# Side-chain replacements in a minibinder for Kelch-like protein 8

The target, from the BACK domain of human Kelch-like protein 8: CLAVRAFAESHNRIDLMDMADQYACDHFTEVVECEDFVSVSPQHLHKLLSSSDLNIENEKQVYNAAIKWLLANPQHHSKWLDETLAQVRLPLLPVDFLMGVV

The starting binder, 68 residues long: PRRQPINSRHIYELIAAARKNLERLLRIQARLDTGEMRFIVRIARYMFRRLQAHAVEAARARAAAGLN

Computed backbone of the complex, before any changes:
């Protein structure tokens, strides 16, 4: 599913990119579990994580997705770590999650 | 379910939790300083700093609007 978006972007098919992005928003928890999720470009990841239309139950799901991507892509830590985490709405995280994650 | 808009209702509790978490991780790092530990500490420090920034912005917005 995410591979289709990368292909559309490389061929300037904005309409297909938008459809793929909406699908990923509607099925976010499933998309995060796909093998190709960790291969998403930093720019695509930021666009996805910035969306207010994500179909999630709790903001910790966005945090977990961001961490998963960062762990799989240490080459992006110097440039993209701060920007990726900026898309997580930290004030919405459960207080017990912050204490328990550690 | 739809993603919740950002709010600052629990901001000071979150800051306290993030500070405690960072302090705990720094004590662990003092005993065992690995690359994984450095990554985890970097995340914890970022979270603490950004939550503090959210609280400052919320206080500034209240002052600008005249709310108390």
């Amino acid at each position: 599913c995410l591979a289709v978006r990368a292909f559309a972007e490389s061929h300037n098919r904005i309409d297909l990119m938008d459809m793929a992005d909406q699908y990923a928003c509607d099925h976010f928890t499933e998309v995060v579990e796909c093998e190709d999720f960790v291969s998403v470009s930093p720019q695509h990841l930021h666009k996805l994580l910035s969306s207010s239309d994500l179909n999630i139950e709790n903001e910790k799901q966005v945090y977990n997705a961001a961490i998963k991507w960062l762990l799989a892509n240490p080459q992006h830590h110097s440039k993209w770590l701060d920007e990726t985490l900026a898309q997580v709405r930290l004030p919405l995280l459960p207080v017990d999650f912050l204490m328990g994650v550690v | 379910p739809r993603r919740q808009p950002i709010n600052s209702r629990h901001i000071y509790e979150l800051i306290a939790a993030a500070r405690k978490n960072l302090e705990r991780l720094l004590r662990i790092q003092a005993r065992l300083d690995t690359g994984e530990m450095r990554f985890i500490v970097r995340i914890a420090r970022y979270m603490f700093r950004r939550l503090q920034a959210h609280a400052v912005e919320a206080a500034r917005a209240r002052a600008a609007a005249g709310l108390n």

The site was a largely helical, hydrophobic surface. The binder's opening loop lay near target Leu49 to Glu59, its first helix ran from target Pro91 to Val102, and its second covered target Leu70, Leu81, Leu85 and Leu90.

All structures and binding effects here were predicted, not measured. Each step was compared with the parent sequence, the best design up to that point.

## 1. Arginine 42 to tryptophan, histidine 54 to leucine

Binder Arg42 formed a salt bridge with target Asp82, hydrogen-bonded to the His77 backbone and touched Leu81. Binder His54 rested on target Pro91. Together, the replacements were expected to hurt badly.

Binder Leu54 still met target Pro91, while Trp42 lay against target Leu81 and Leu85 without arginine's polar bonds. That loss was a plausible cause, though neither replacement was tried alone.

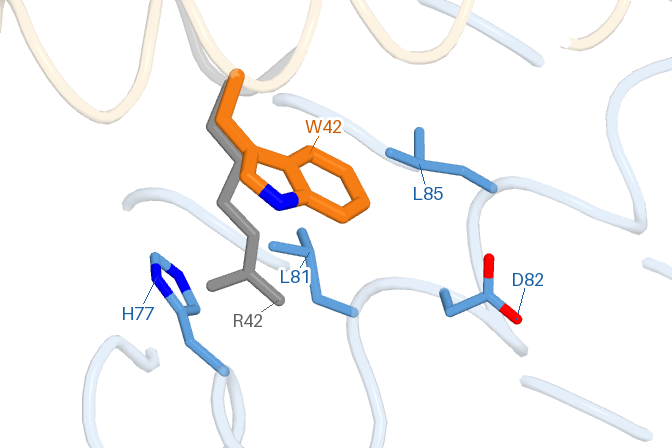
Arginine 42 (gray) to tryptophan (orange), with target His77, Leu81, Asp82 and Leu85 in blue. Here and below, any dashes link polar atoms that lie close in one sampled model; the text follows the consensus of the predictions, so the two can differ.

## 2. Lysine 20 to tryptophan

In the first helix, binder Lys20 only grazed target Met99. The replacement was predicted to be neutral. Tryptophan made fuller contact with the methionine, but binder Ile43 lost target Ile67 and Leu81, perhaps offsetting the gain.

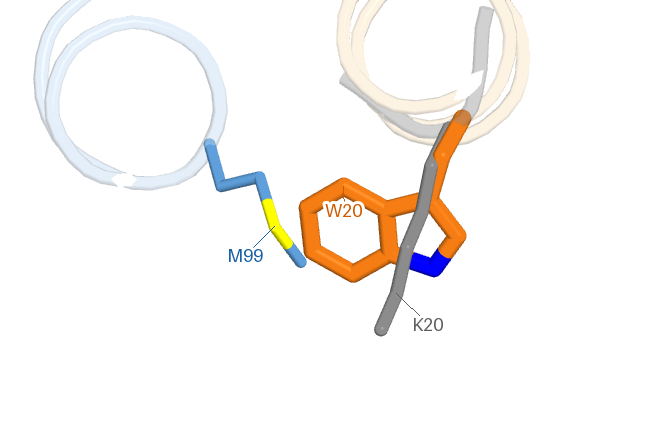
Lysine 20 to tryptophan, beside target Met99.

## 3. Arginine 2 to lysine, leucine 14 to histidine

Binder Arg2 made a salt bridge with target Asp53, and Leu14 sat against target Pro91, Val95 and Leu98. Predicted binding was essentially unchanged.

Lys2 gave up the bridge. His14 kept leucine's neighbors and added hydrogen bonds to the target backbone at Pro91 and Leu93, suggesting that this hydrophobic patch could accommodate a polar group.

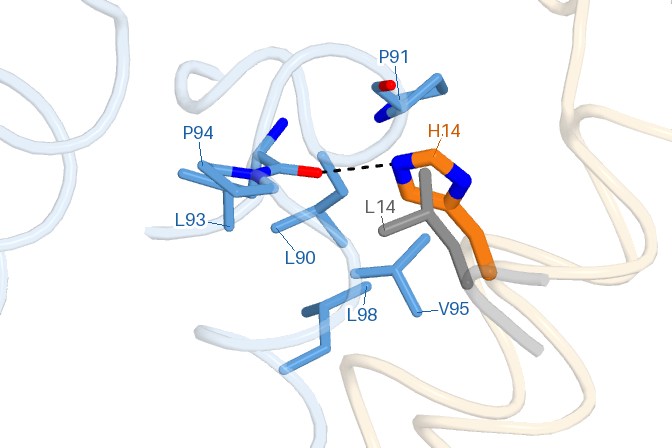
Leucine 14 to histidine, among target Pro91, Leu93, Val95 and Leu98.

## 4. Asparagine 7 to valine

In the binder's loop, Asn7 brushed target Pro91 and Leu92. Valine was predicted to be strongly deleterious.

Its own contacts were equally faint and did not explain the drop, although neighboring Ile6 lost target Pro91. Asparagine adopts backbone shapes that branched valine disfavors, so the loop's geometry may have suffered.

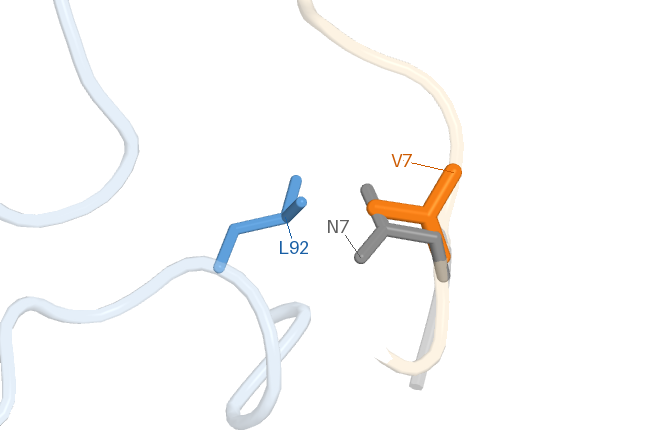
Asparagine 7 to valine, near target Leu92.

## 5. Arginine 2 to lysine

Binder Arg2, the salt-bridge partner of target Asp53, was now replaced alone. This was expected to make little difference. Lysine merely skimmed target Asp53, Leu54 and Ile56, so the bridge appeared dispensable, as charge pairs exposed to water often are.

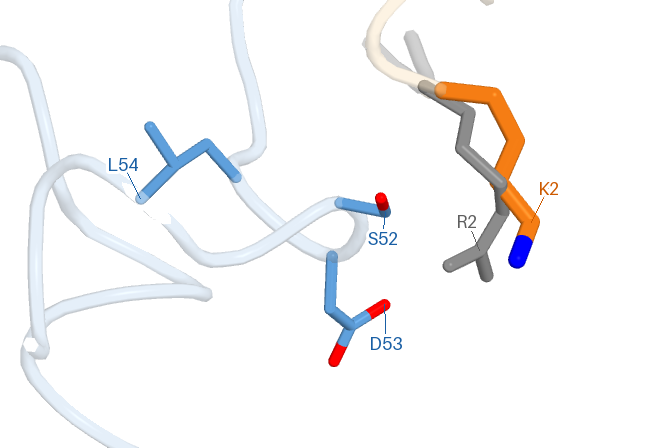
Arginine 2 to lysine, with target Ser52, Asp53 and Leu54.

## 6. Proline 1 to methionine

At the binder's tip, Pro1 leaned on target Ile56. Predicted binding stayed about level. Met1 made a backbone-to-backbone hydrogen bond with that isoleucine and touched target Glu57, but contacts at a potentially mobile chain end may have been worth little.

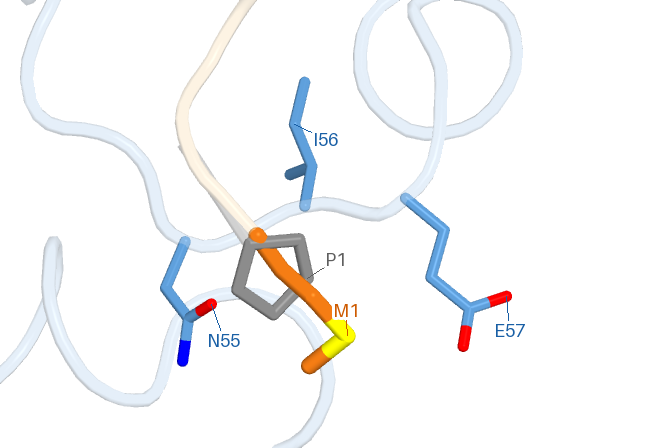
Proline 1 to methionine, alongside target Asn55, Ile56 and Glu57.

## 7. Histidine 10 to valine, glutamate 13 to aspartate

Binder His10 and Glu13, where the loop joined the first helix, each had glancing contact with target Val95. The pair sharply reduced predicted binding.

No reliable bound arrangement emerged, leaving no contacts to interpret. Valine and aspartate are both modest helix formers and might have unsettled the start of the helix, but their effects could not be separated.

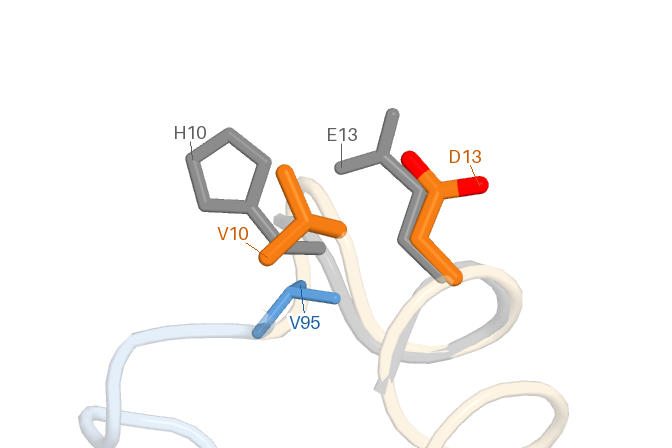
Histidine 10 to valine and glutamate 13 to aspartate, near target Val95.

## 8. Isoleucine 11 to tryptophan

Binder Ile11, early in the first helix, lay against target Pro91. Tryptophan was expected to hurt greatly, and the binder could not be placed with confidence. Its large ring system may not have fitted the space beside the proline.

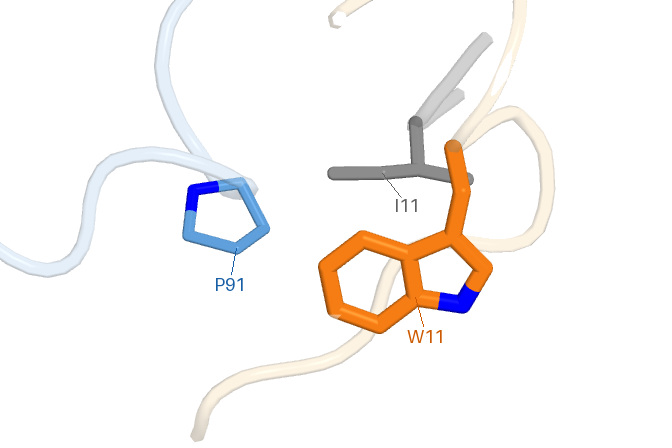
Isoleucine 11 to tryptophan, next to target Pro91.

## 9. Isoleucine 40 to lysine

Ile40, in the binder's second helix, had no consistent contact with the target. Predicted binding was greatly improved, and this variant became the parent sequence.

Lys40 only just reached target Val102, too little to explain the gain. A charged, helix-friendly side chain may have suited a partly exposed position better than a hydrophobic one.

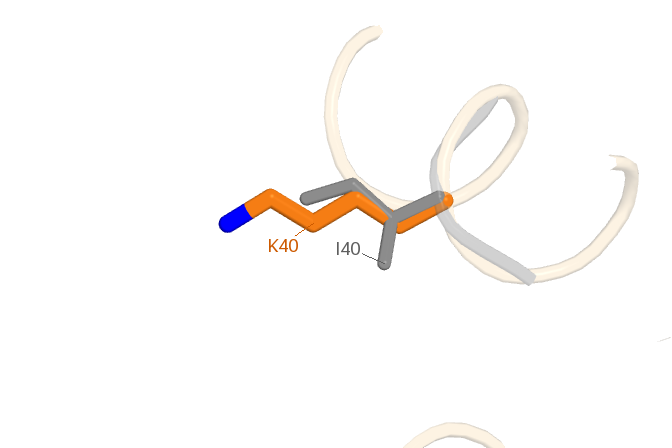
Isoleucine 40 to lysine, with no target residue near enough to be drawn.

## 10. Proline 1 to asparagine, arginine 3 to aspartate

Binder Pro1 touched target Ile56 and Glu57. Arg3 formed a salt bridge with target Glu59 and hydrogen-bonded to the target backbone at Leu49, Ser51 and Gln87. The combination was predicted to be highly deleterious.

Asn1 scarcely met target Ile56, and Asp3 paired with target Arg89 instead. Binder Arg2 took over some of the backbone bonds, apparently without compensating. Losing Arg3 was the likelier cause, though this step did not isolate it.

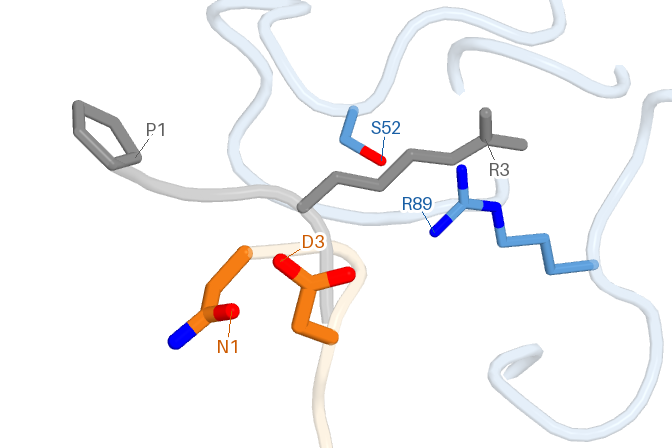
Proline 1 to asparagine and arginine 3 to aspartate, with target Ser52 and Arg89 and the old binder overlaid on the new pose.

## 11. Arginine 42 to glutamine

Binder Arg42 still engaged target His77, Leu81 and Asp82. With glutamine, predicted binding was reduced.

The shorter, neutral side chain kept only target Leu81. Like tryptophan in step 1, it lost the salt bridge and backbone hydrogen bond, suggesting that this position needed arginine's charge and reach.

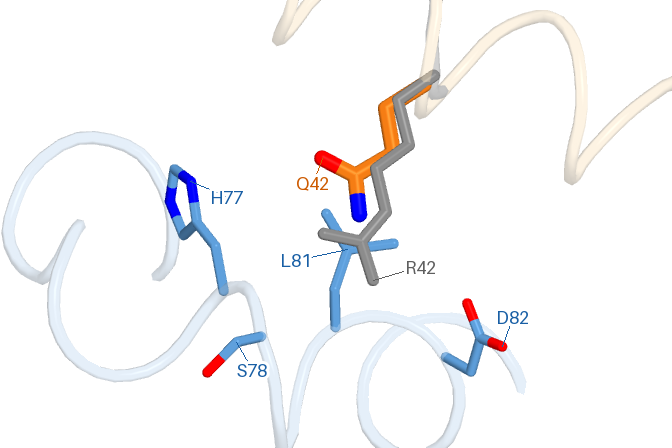
Arginine 42 to glutamine, facing target His77, Leu81 and Asp82.

## 12. Proline 5 to phenylalanine

Binder Pro5 lightly touched target Arg89 and Leu92. Its replacement was expected to hurt severely.

Phe5 settled on target Pro91, while binder Arg3 ceded its bonds with target Leu49 and Ser51 to Arg2. Proline's rigid ring had probably helped hold the loop in register.

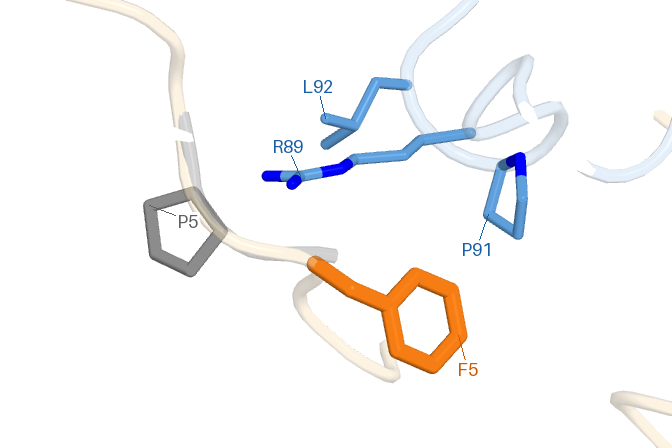
Proline 5 to phenylalanine, with target Arg89, Pro91 and Leu92.

## 13. Leucine 14 to glutamine

Binder Leu14 occupied the patch formed by target Pro91, Val95 and Leu98. Glutamine was predicted to be slightly beneficial and joined Lys40 in the parent sequence.

Gln14 stayed against target Pro91 and Leu98 and hydrogen-bonded to the backbone of Pro91 and Leu93. Satisfying those backbone groups may have helped, but histidine did so in step 3 with no net gain, so glutamine's flexibility perhaps mattered too.

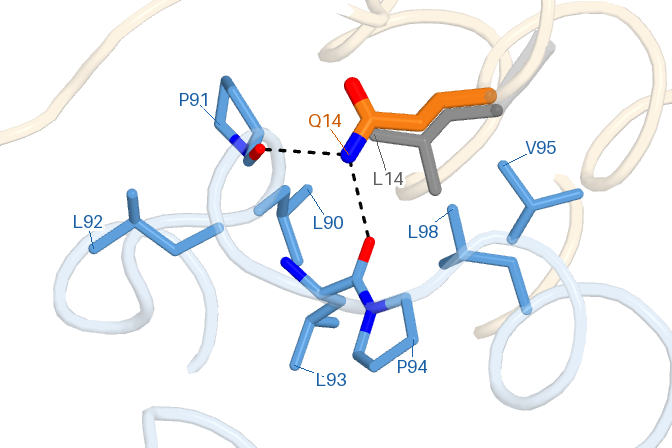
Leucine 14 to glutamine, among target Pro91, Leu93, Val95 and Leu98.

## 14. Isoleucine 43 to valine

In the second helix, binder Ile43 nestled against target Ile67, Leu85 and Val102. The predicted effect was neutral, and isoleucine stayed. The smaller valine lost target Val102 but kept the others, apparently enough hydrophobic contact for this position.

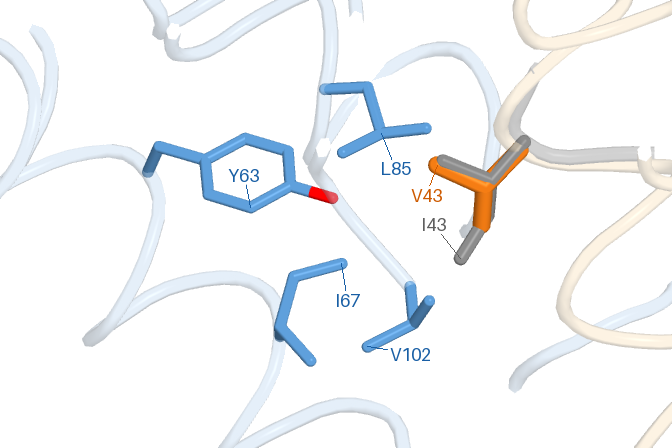
Isoleucine 43 to valine, with target Tyr63, Ile67, Leu85 and Val102.

## 15. Proline 1 to asparagine, arginine 2 to lysine

Binder Pro1 lay against target Ile56 and Glu57, with a backbone hydrogen bond to the former. Arg2 by now only brushed target Leu54 through Ile56. The pair was expected to help slightly, and both replacements entered the parent sequence.

Asn1 kept proline's neighbors without the hydrogen bond, and Lys2 hardly reached target Ile56. These contacts did not account for the gain, and neither replacement could be credited alone.

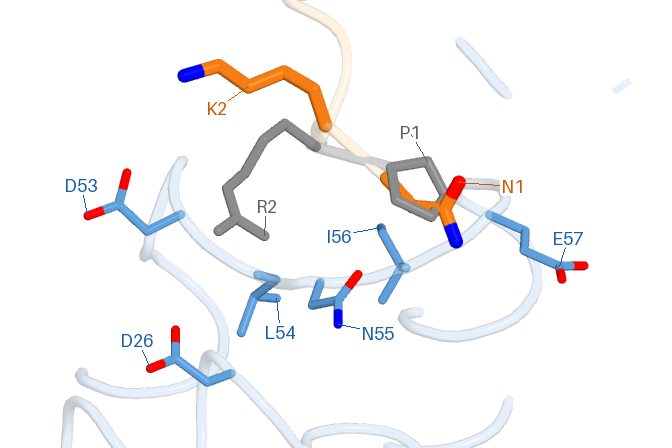
Proline 1 to asparagine and arginine 2 to lysine, along target Asp53 through Glu57.

## 16. Isoleucine 43 to valine

In the updated parent sequence, binder Ile43 still contacted target Ile67, Leu85 and Val102. Predicted binding was again about the same, and valine was not kept. This time it retained all those partners, supporting the idea that either branched hydrophobic residue fitted.

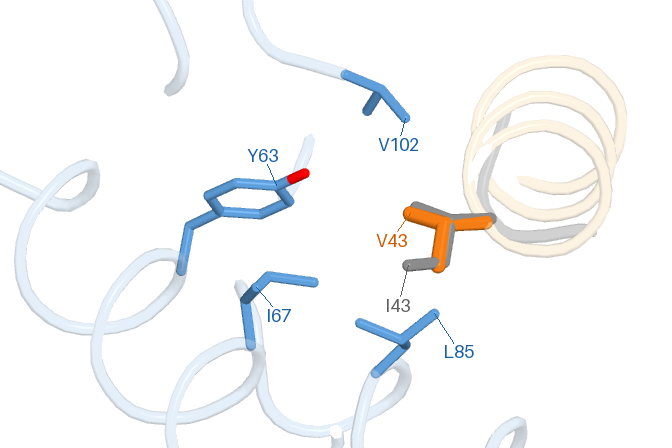
Isoleucine 43 to valine, amid target Tyr63, Ile67, Leu85 and Val102.

## 17. Serine 8 to threonine

Binder Ser8, in the loop, made no lasting target contact. Threonine was expected neither to help nor to hurt and was not carried forward. It also stayed clear of the target, so its extra methyl group probably had little to affect.

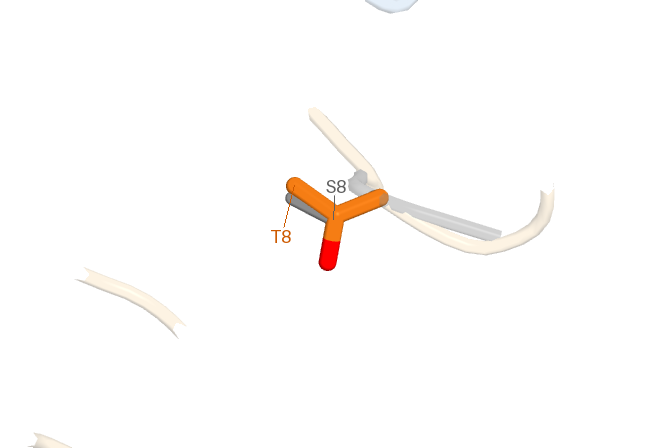
Serine 8 to threonine, with no target residue close enough to show.

## 18. Arginine 3 to aspartate

Binder Arg3 retained its salt bridge to target Glu59 and its bonds to the target backbone, while lying near the like charge of target Arg89. Aspartate was predicted to be strongly deleterious.

Asp3 touched and hydrogen-bonded to target Ser52 alone, and the loop shifted. This replacement was thus sufficient for a loss like that in step 10. A short, negative side chain presumably could neither donate arginine's hydrogen bonds nor sit comfortably by target Glu59.

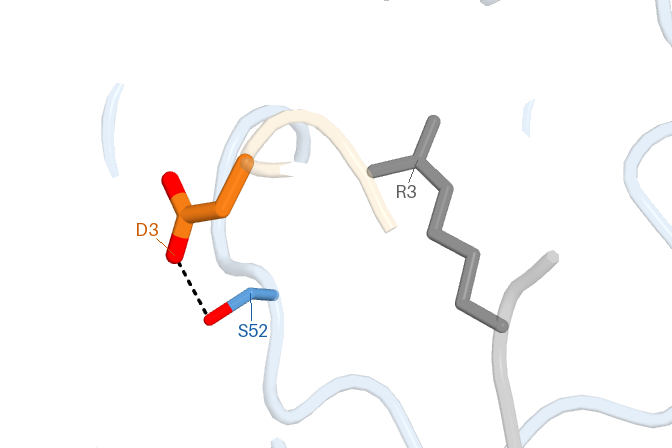
Arginine 3 to aspartate, beside target Ser52, with the old binder superimposed on the new pose.

## The best design and what the target wanted

The best design came from step 15 and carried Asn1, Lys2, Gln14 and Lys40. Its predicted binding was greatly improved over the start, with a confidently modelled interface.

Its sequence: NKRQPINSRHIYEQIAAARKNLERLLRIQARLDTGEMRFKVRIARYMFRRLQAHAVEAARARAAAGLN

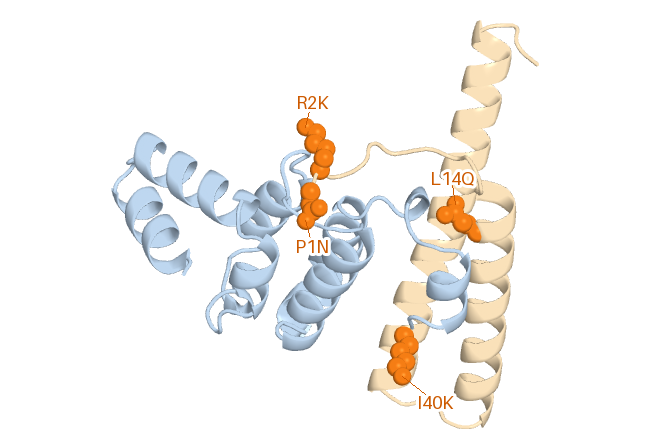
The final complex, with the target pale blue, the binder pale orange and side chains that differ from the start as orange spheres.

The predictions favored arginine at binder positions 3 and 42, each pairing with a target acid (Glu59 and Asp82, respectively) while bonding to the target backbone. Hydrophobic contact came from binder Ile11 on target Pro91 and from isoleucine or valine at binder position 43. Binder Phe39, Tyr46, Met47 and Leu51 also lined the interface but were never varied.

Lysine was strongly favored over isoleucine at binder position 40, and glutamine slightly over leucine at 14, while positions 1, 2, 8 and 20 tolerated change. The predictions argued against aspartate at 3, loss of charge at 42, a bulky ring at 11, and combining Val10 with Asp13. They also favored keeping binder Pro5 and Asn7, which hardly touched the target but may have shaped the loop that did.